User: What is the target, and where does the binder sit on it?

The target sequence: MAFSEETIQQVWEKATPVAGNDPAVWRQDQCKAWIGRRFYGNRNSEYGWEIDHIVPVSKGGTDNLSNLRPLQWDNNASRQNDRLVCKITASGTHNTEK

The starting binder sequence: MSEEERRRRRREYRERLRAFFEEMREAYRDFKREVDRIRREDEKDKERRRRKLQRAADRFFFEITSRSAKFDVRFDLEAFYRAYERYIDELFDR

Backbone model:
């Protein structure tokens, strides 16, 4: 599913800014993994991120902003039993597996 | 703002800029070492090598943008990233 640039930006703005870093460029997902705004949809970057439906579409979840969150792509892939399992987190300027 | 305050701000900015470039030299040396290491590997899977080079480049981009923020040095991040992308494309197309 493709999201508009407006939606992508709004979801980006839900990610956590980190002191000492430009919040337009770098933020962290709810697993505290680094994500880079420019790397949206880029699974070749360790800073790549995607939009996740908190309630999955298959279970009636909508594209309302309240149901969308930004996740580093490997964290997005790590769901178990509809719970987020944080696989990736920040270490310094890098991401690492927990 | 007084003329004296404007001169002081310019001097402080030049000092931050000097410190930024000193750290950028170090970050660049580290990046080049990593690229050289990847190139010396006898990796025959072109796609795996490409991914390793991309990871090194993305980390270098983080170092640049982090230090720009740390020293409060203004950069046109989009112009810089476009130049960086061209550099990465050249590495992959060699």
């Amino acid at each position: 599913m493709a999201f508009s640039e407006e939606t992508i930006q709004q979801v980006w703005e839900k990610a956590t800014p980190v002191a000492g870093n430009d919040p337009a460029v770098w933020r962290q997902d709810q697993c505290k993994a680094w994500i880079g705004r420019r790397f949206y949809g880029n699974r070749n970057s360790e800073y790549g991120w995607e939009i996740d439906h908190i309630v999955p579409v298959s279970k009636g979840g909508t594209d309302n902003l309240s149901n969308l969150r930004p996740l580093q792509w490997d964290n997005n892939a790590s769901r178990q039993n509809d719970r987020l399992v944080c696989k990736i987190t920040a270490s310094g300027t890098h991401n690492t597996e927990k | 703002m007084s003329e004296e305050e404007r001169r002081r701000r310019r001097r402080e900015y030049r000092e931050r800029l000097r410190a930024f470039f000193e750290e950028m030299r170090e970050a660049y040396r580290d990046f080049k070492r990593e690229v050289d290491r990847i190139r010396r590997e006898d990796e025959k899977d072109k796609e795996r090598r490409r991914r390793k080079l991309q990871r090194a480049a993305d980390r270098f981009f983080f170092e640049i943008t982090s230090r720009s923020a740390k020293f409060d040095v203004r950069f046109d991040l989009e112009a810089f990233y476009r130049a960086y992308e061209r550099y990465i494309d050249e590495l992959f197309d060699r």

Advisor: The target is a bacterial HNH nuclease domain-containing protein, possibly just one domain of it. Its site combines strand residues Trp26, Trp34 and His94 with loop residues including Val25, Arg38, Phe39, Ser45, Glu46, Tyr47 and Thr93. The 94-residue minibinder meets this surface with its second and third helices. All structures and effects on binding described here come from computation, not from measurement.

User: The first candidate puts arginine in place of Ala69, on the binder's second helix. How does it compare with the start?

Advisor: It ranks about the same. Ala69 only grazes the target's Gly20 and Asp22, while the longer arginine lies against Asn21 and Asp22. The extra contact brings no evident gain, so the starting sequence remains the working design.

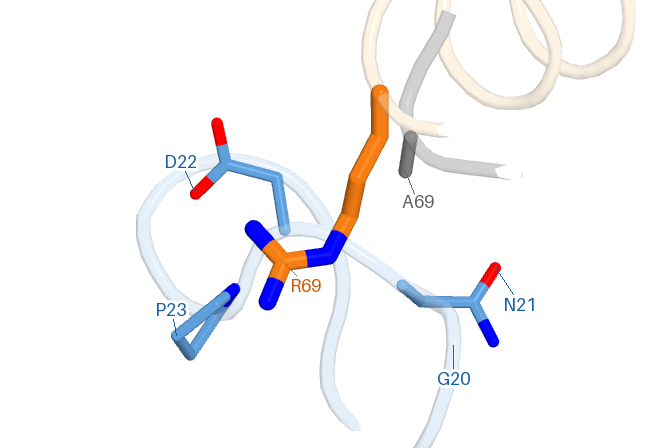
Arginine in place of Ala69 near the target's Gly20, Asn21, Asp22 and Pro23, with the old side chain gray, the new one orange and target residues blue. Only one of the repeated predictions is pictured each time, with dashes for its possible hydrogen bonds; the text follows the consensus of the predictions, so the two can differ.

User: What about glutamine in place of Arg55 together with threonine in place of Ala69, both on the second helix?

Advisor: This pair comes out ahead in the prediction and becomes the working design. The contacts don't explain why: position 55 still just brushes the target's Glu46, position 69 still skims Gly20 and Asp22, and the binder's Arg59 even loses its hydrogen bond to the target's His94. Neither mutation can be credited separately.

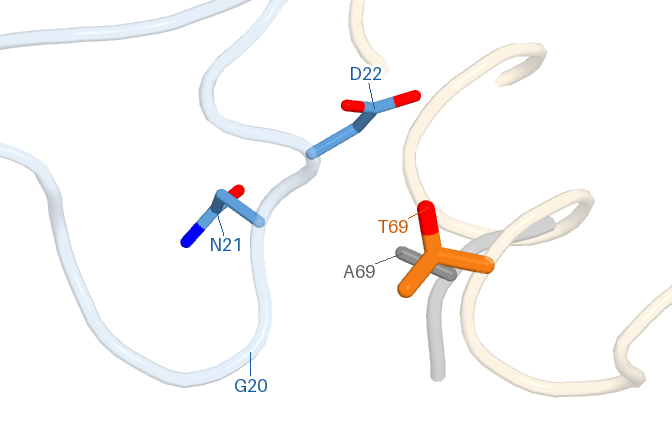
Threonine in place of Ala69, beside the target's Gly20, Asn21 and Asp22.

User: And lysine in place of Ser66 on that helix, with methionine in place of Phe75 in a binder loop?

Advisor: Together they are predicted to strengthen binding, and both are carried forward. Ser66 has no lasting contact with the target, whereas lysine reaches far enough to hydrogen-bond to its Asn21. Position 75 stays clear of the target either way. The binder's Arg59 regains its bond to the target's His94 but stops resting against Glu46. The lysine's new bond is a plausible contributor, though its effect isn't isolated.

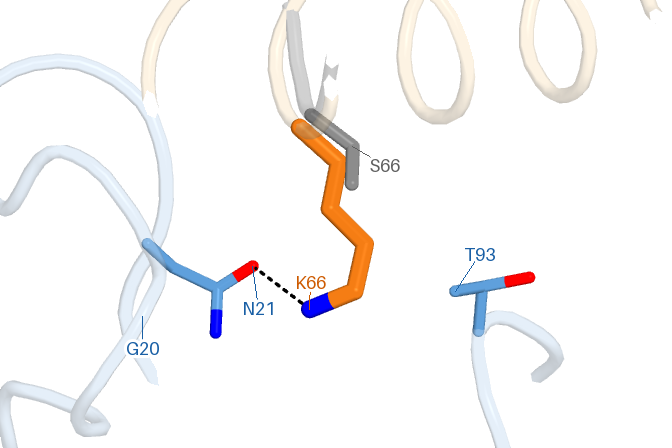
Lysine in place of Ser66, with the target's Gly20, Asn21 and Thr93.

User: What happens with arginine in place of Asp58, also on the second helix, and serine in place of Lys66?

Advisor: The candidate ranks far worse, and no reliable bound arrangement emerges. In the working design, Asp58 sits against the target's Phe39 and Tyr47 and hydrogen-bonds to Ser45, while Lys66 bonds to Asn21. Earlier designs dock with serine at 66, so suspicion falls mainly on the arginine, which reverses the charge and adds bulk.

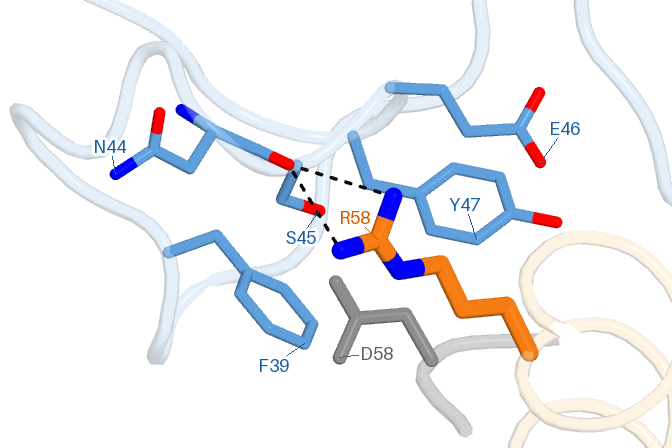
Arginine in place of Asp58, among the target's Phe39, Asn44, Ser45, Glu46 and Tyr47.

User: How about alanine in place of Asp58 and, a helical turn along, serine in place of Phe61?

Advisor: That combination falls far behind in the prediction. Alanine still touches the target's Phe39 and Tyr47 but cannot hydrogen-bond to Ser45. Phe61 lies against the target's Trp26, Arg38 and Phe39, whereas serine hardly reaches Trp26. A new contact between the binder's Arg51 and the target's Asn44 does not compensate. Both the lost bond and the lost aromatic surface may contribute.

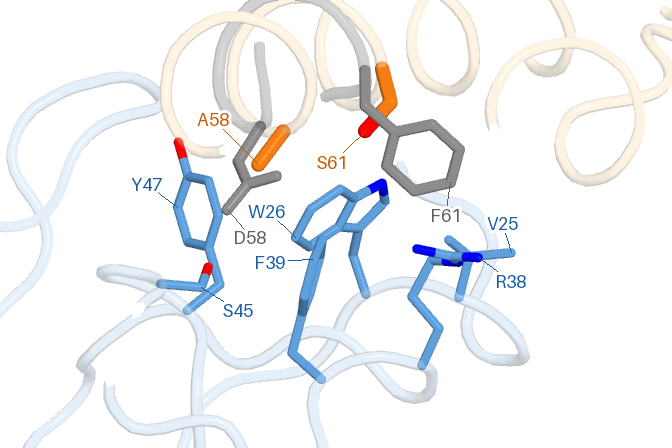
Alanine in place of Asp58 and serine in place of Phe61, with the target's Val25, Trp26, Arg38, Phe39, Ser45 and Tyr47.

User: And asparagine in place of Asp58, by itself?

Advisor: It is predicted to weaken binding. Asparagine is about the same size and keeps both the contact with the target's Phe39 and Tyr47 and the hydrogen bond to Ser45. The contacts therefore don't account for the drop. One inference is that the negative charge matters, perhaps because a carboxylate accepts hydrogen bonds more strongly than an amide.

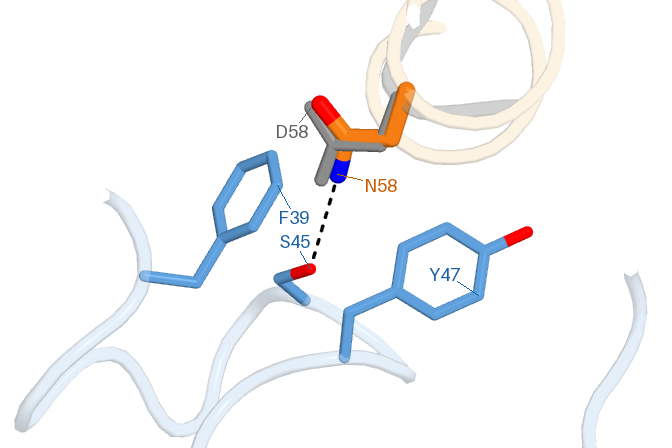
Asparagine in place of Asp58, next to the target's Phe39, Ser45 and Tyr47.

User: What does tyrosine in place of Phe61 do?

Advisor: It is predicted to be tolerated, with no real change in rank, so the working design keeps phenylalanine. Tyrosine preserves the ring's contacts with the target's Trp26, Arg38 and Phe39 and also meets Val25. Nearby, the binder's Thr65 settles against the target's Val25, and Arg59 trades its bond to His94 for contact with Glu46 and Tyr47. The shared ring seems to be what counts.

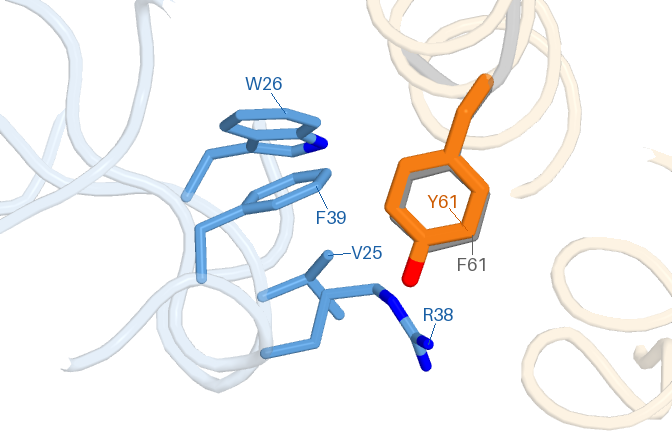
Tyrosine in place of Phe61, with the target's Val25, Trp26, Arg38 and Phe39.

User: Further along that helix, what about lysine in place of Glu63 and tryptophan in place of Thr65?

Advisor: This candidate ranks worse. Glu63 hydrogen-bonds to the target's Thr93, while lysine finds no consistent partner. Tryptophan spreads over the target's Asp22, Val25 and Trp26 but gives up threonine's hydrogen bond to Trp26. The binder's Arg59 also exchanges its bond to His94 for contact with Glu46. Added bulk apparently does not make up for the lost polar pairings, though the blame can't be divided between the mutations.

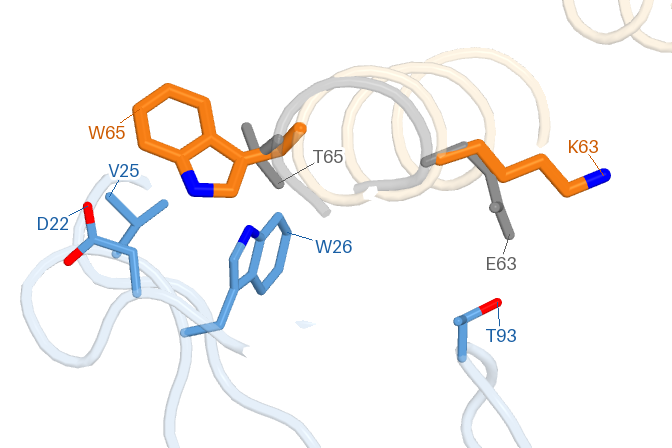
Tryptophan in place of Thr65 and lysine in place of Glu63, with the target's Asp22, Val25, Trp26 and Thr93.

User: How does the binder fare with tryptophan in place of Phe61 and aspartate in place of its neighbour Phe62?

Advisor: The pair is predicted to be severely damaging, and the binder can no longer be placed with confidence. Phe62 normally nestles among the target's Trp26, Trp34, Tyr47 and Thr93, a largely aromatic patch where a small charged group would be costly to bury. Tryptophan might also crowd Phe61's spot against Trp26, Arg38 and Phe39, but this candidate can't establish that.

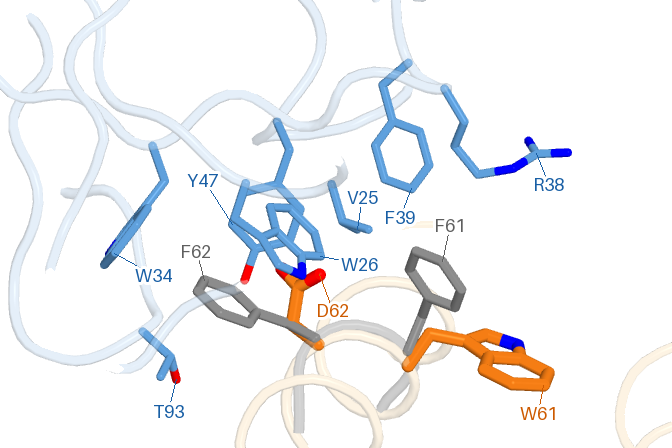
Aspartate in place of Phe62 and tryptophan in place of Phe61, laid onto the earlier design's pose, with the target's Val25, Trp26, Trp34, Arg38, Phe39, Tyr47 and Thr93.

User: And threonine in place of Phe62, alone?

Advisor: It ranks far worse, again without a trustworthy docked structure. This isolates position 62. Threonine is uncharged, but it is short and polar, and probably cannot cover the target's Trp26, Trp34 and Tyr47 as the phenyl ring does.

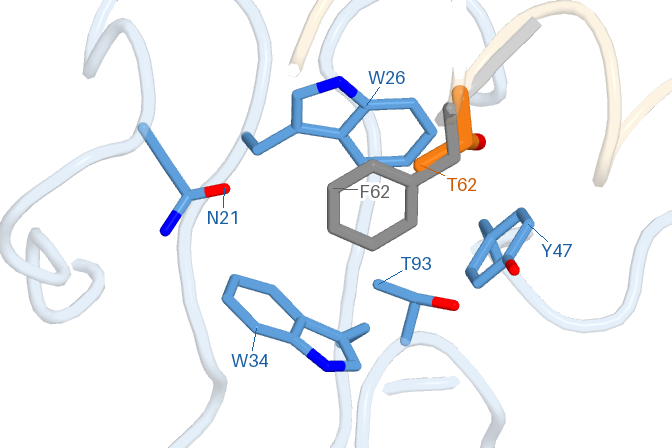
Threonine in place of Phe62, laid onto the earlier design's pose, with the target's Asn21, Trp26, Trp34, Tyr47 and Thr93.

User: What about valine in place of Phe62?

Advisor: Valine also comes out far behind in the prediction, with the binder's placement uncertain. It resembles threonine in shape but is nonpolar, so hydrophobic character alone seems insufficient. The target's aromatic patch likely needs the reach and flat face of a ring. Both replacements also branch close to the backbone, which tends to suit helices poorly.

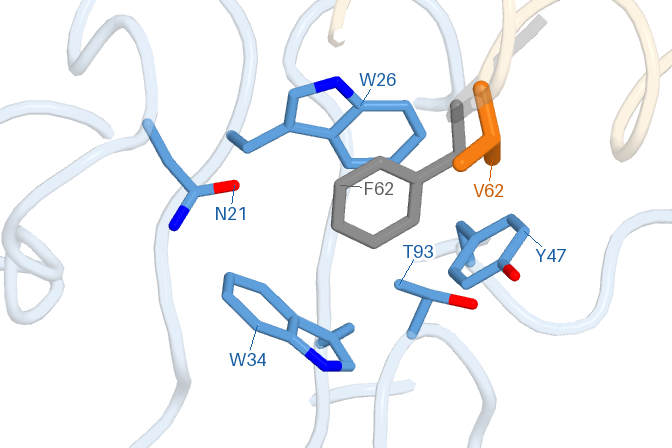
Valine in place of Phe62, with the target's Asn21, Trp26, Trp34, Tyr47 and Thr93.

User: Suppose lysine in place of Arg59, on the same helix, accompanies valine in place of Phe62?

Advisor: Binding is predicted to weaken greatly, and no dependable complex forms. Arg59 leans on and hydrogen-bonds to the target's His94 in the working design. Lysine keeps the charge with fewer hydrogen-bonding options, but valine at 62 does comparable damage alone, so this says little about position 59.

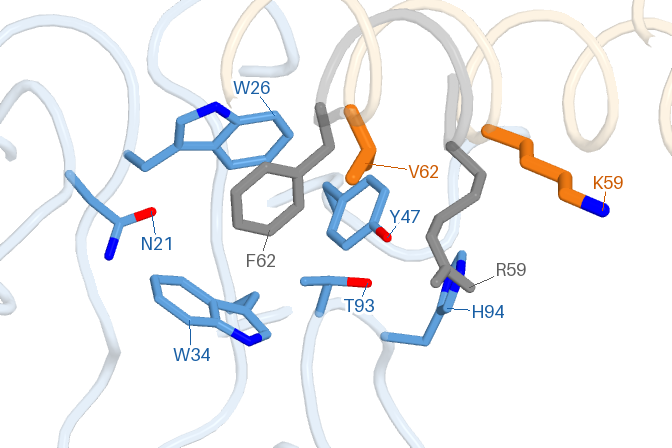
Valine in place of Phe62 and lysine in place of Arg59, with the target's Asn21, Trp26, Trp34, Tyr47, Thr93 and His94.

User: On the third helix, what does aspartate in place of Glu78 do?

Advisor: The ranking is essentially unchanged, and Glu78 stays. Both side chains form a salt bridge with the target's Arg38, whose flexibility may let it accommodate the shorter acid.

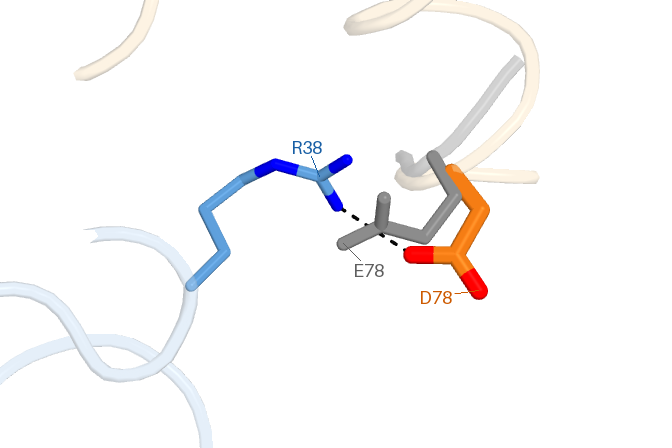
Aspartate in place of Glu78, with the target's Arg38.

User: And valine in place of Thr69?

Advisor: It comes out level in the prediction and is not adopted. Threonine by now rests against the target's Asn21, while valine contacts Gly20 and Asp22 instead. Along with the arginine result, this suggests that the position is permissive.

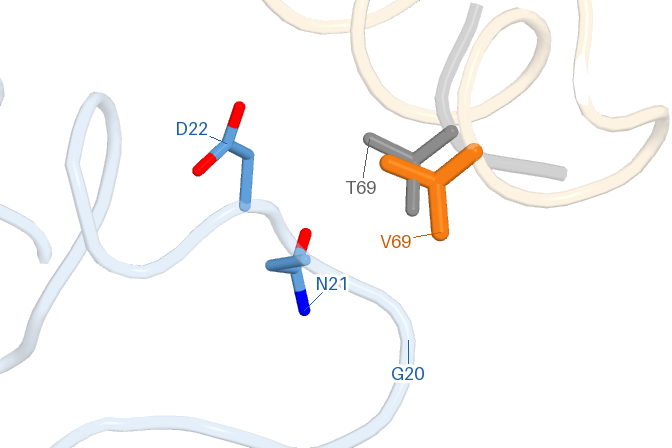
Valine in place of Thr69, near the target's Gly20, Asn21 and Asp22.

User: What about methionine in place of Phe60, on the second helix?

Advisor: This mutation is predicted to be advantageous and joins the working design. Neither side chain has sustained contact with the target, although the binder's Glu78 now lies against the target's Arg38 as well as pairing with its charge. The effect is presumably indirect, perhaps a change in how the binder's helices fit together.

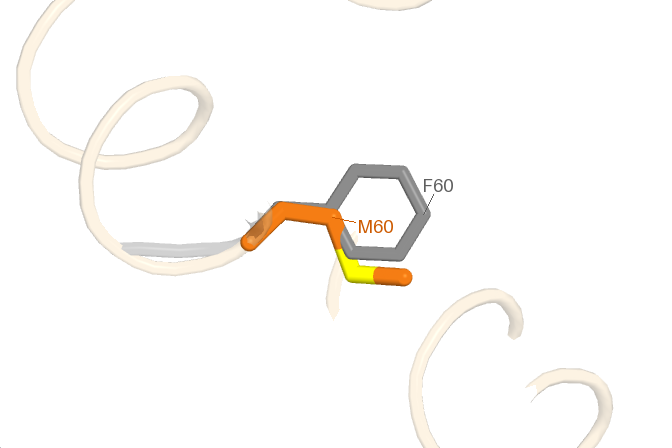
Methionine in place of Phe60, with no target residue close enough to be drawn.

User: And leucine in place of Lys32, on the first helix?

Advisor: It ranks worse, so Lys32 stays. Neither residue engages the target, yet the binder's Glu78 loses its close fit against the target's Arg38. Swapping a charged side chain for a greasy one may shift the helices, but no direct contact explains the result.

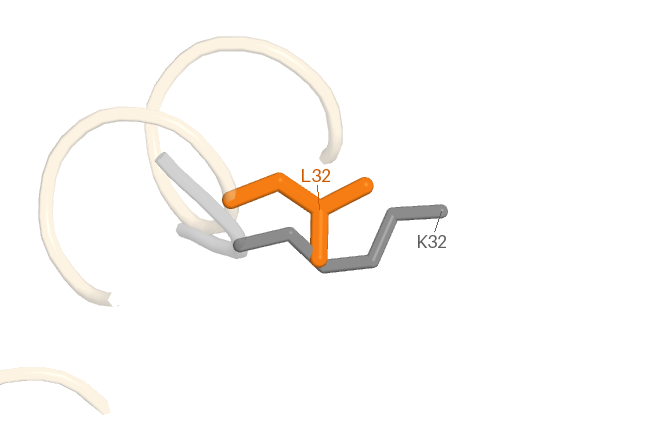
Leucine in place of Lys32, with no target residue close enough to be drawn.

User: Which design is best overall?

Advisor: The one combining glutamine in place of Arg55, methionine in place of Phe60, lysine in place of Ser66, threonine in place of Ala69 and methionine in place of Phe75. It ranks far better than the start, and its interface is predicted with confidence.

Its sequence: MSEEERRRRRREYRERLRAFFEEMREAYRDFKREVDRIRREDEKDKERRRRKLQQAADRMFFEITKRSTKFDVRMDLEAFYRAYERYIDELFDR

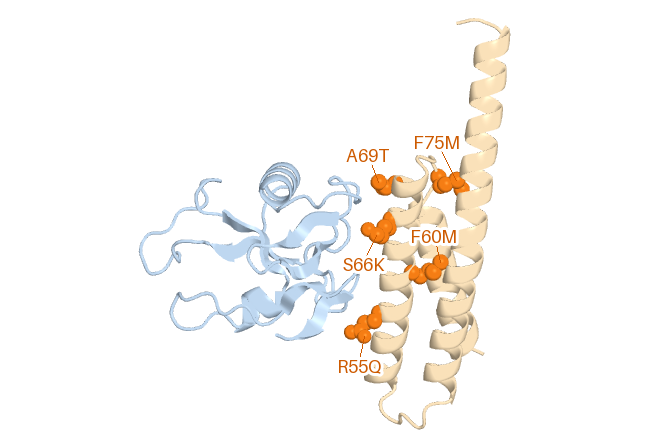
The whole final complex, with the target pale blue, the binder pale orange and the side chains that differ from the start as orange spheres.

User: So what does this target want from a binder?

Advisor: The predictions favor an aromatic centre on the second helix: phenylalanine at 62 against the target's Trp26, Trp34 and Tyr47, and phenylalanine or tyrosine at 61 against Val25, Trp26, Arg38 and Phe39. Beside them, aspartate at 58 is preferred for the bond to the target's Ser45.

The best design surrounds this centre with polar pairings, whose individual worth is less certain: binder Arg59 with target Glu46, Glu63 with Thr93, Thr65 with Trp26, and Lys66 with Asn21. On the third helix, either acid at 78 serves the target's Arg38, while Tyr81 lies against Arg38 and Phe39. Position 69 accepts varied side chains, and residues away from the target matter too, with methionine favored at 60 and lysine over leucine at 32.

The predictions argue against small side chains at 62, removing the charge at 58, and combinations that sacrifice the ring at 61 or the hydrogen bonds at 63 and 65.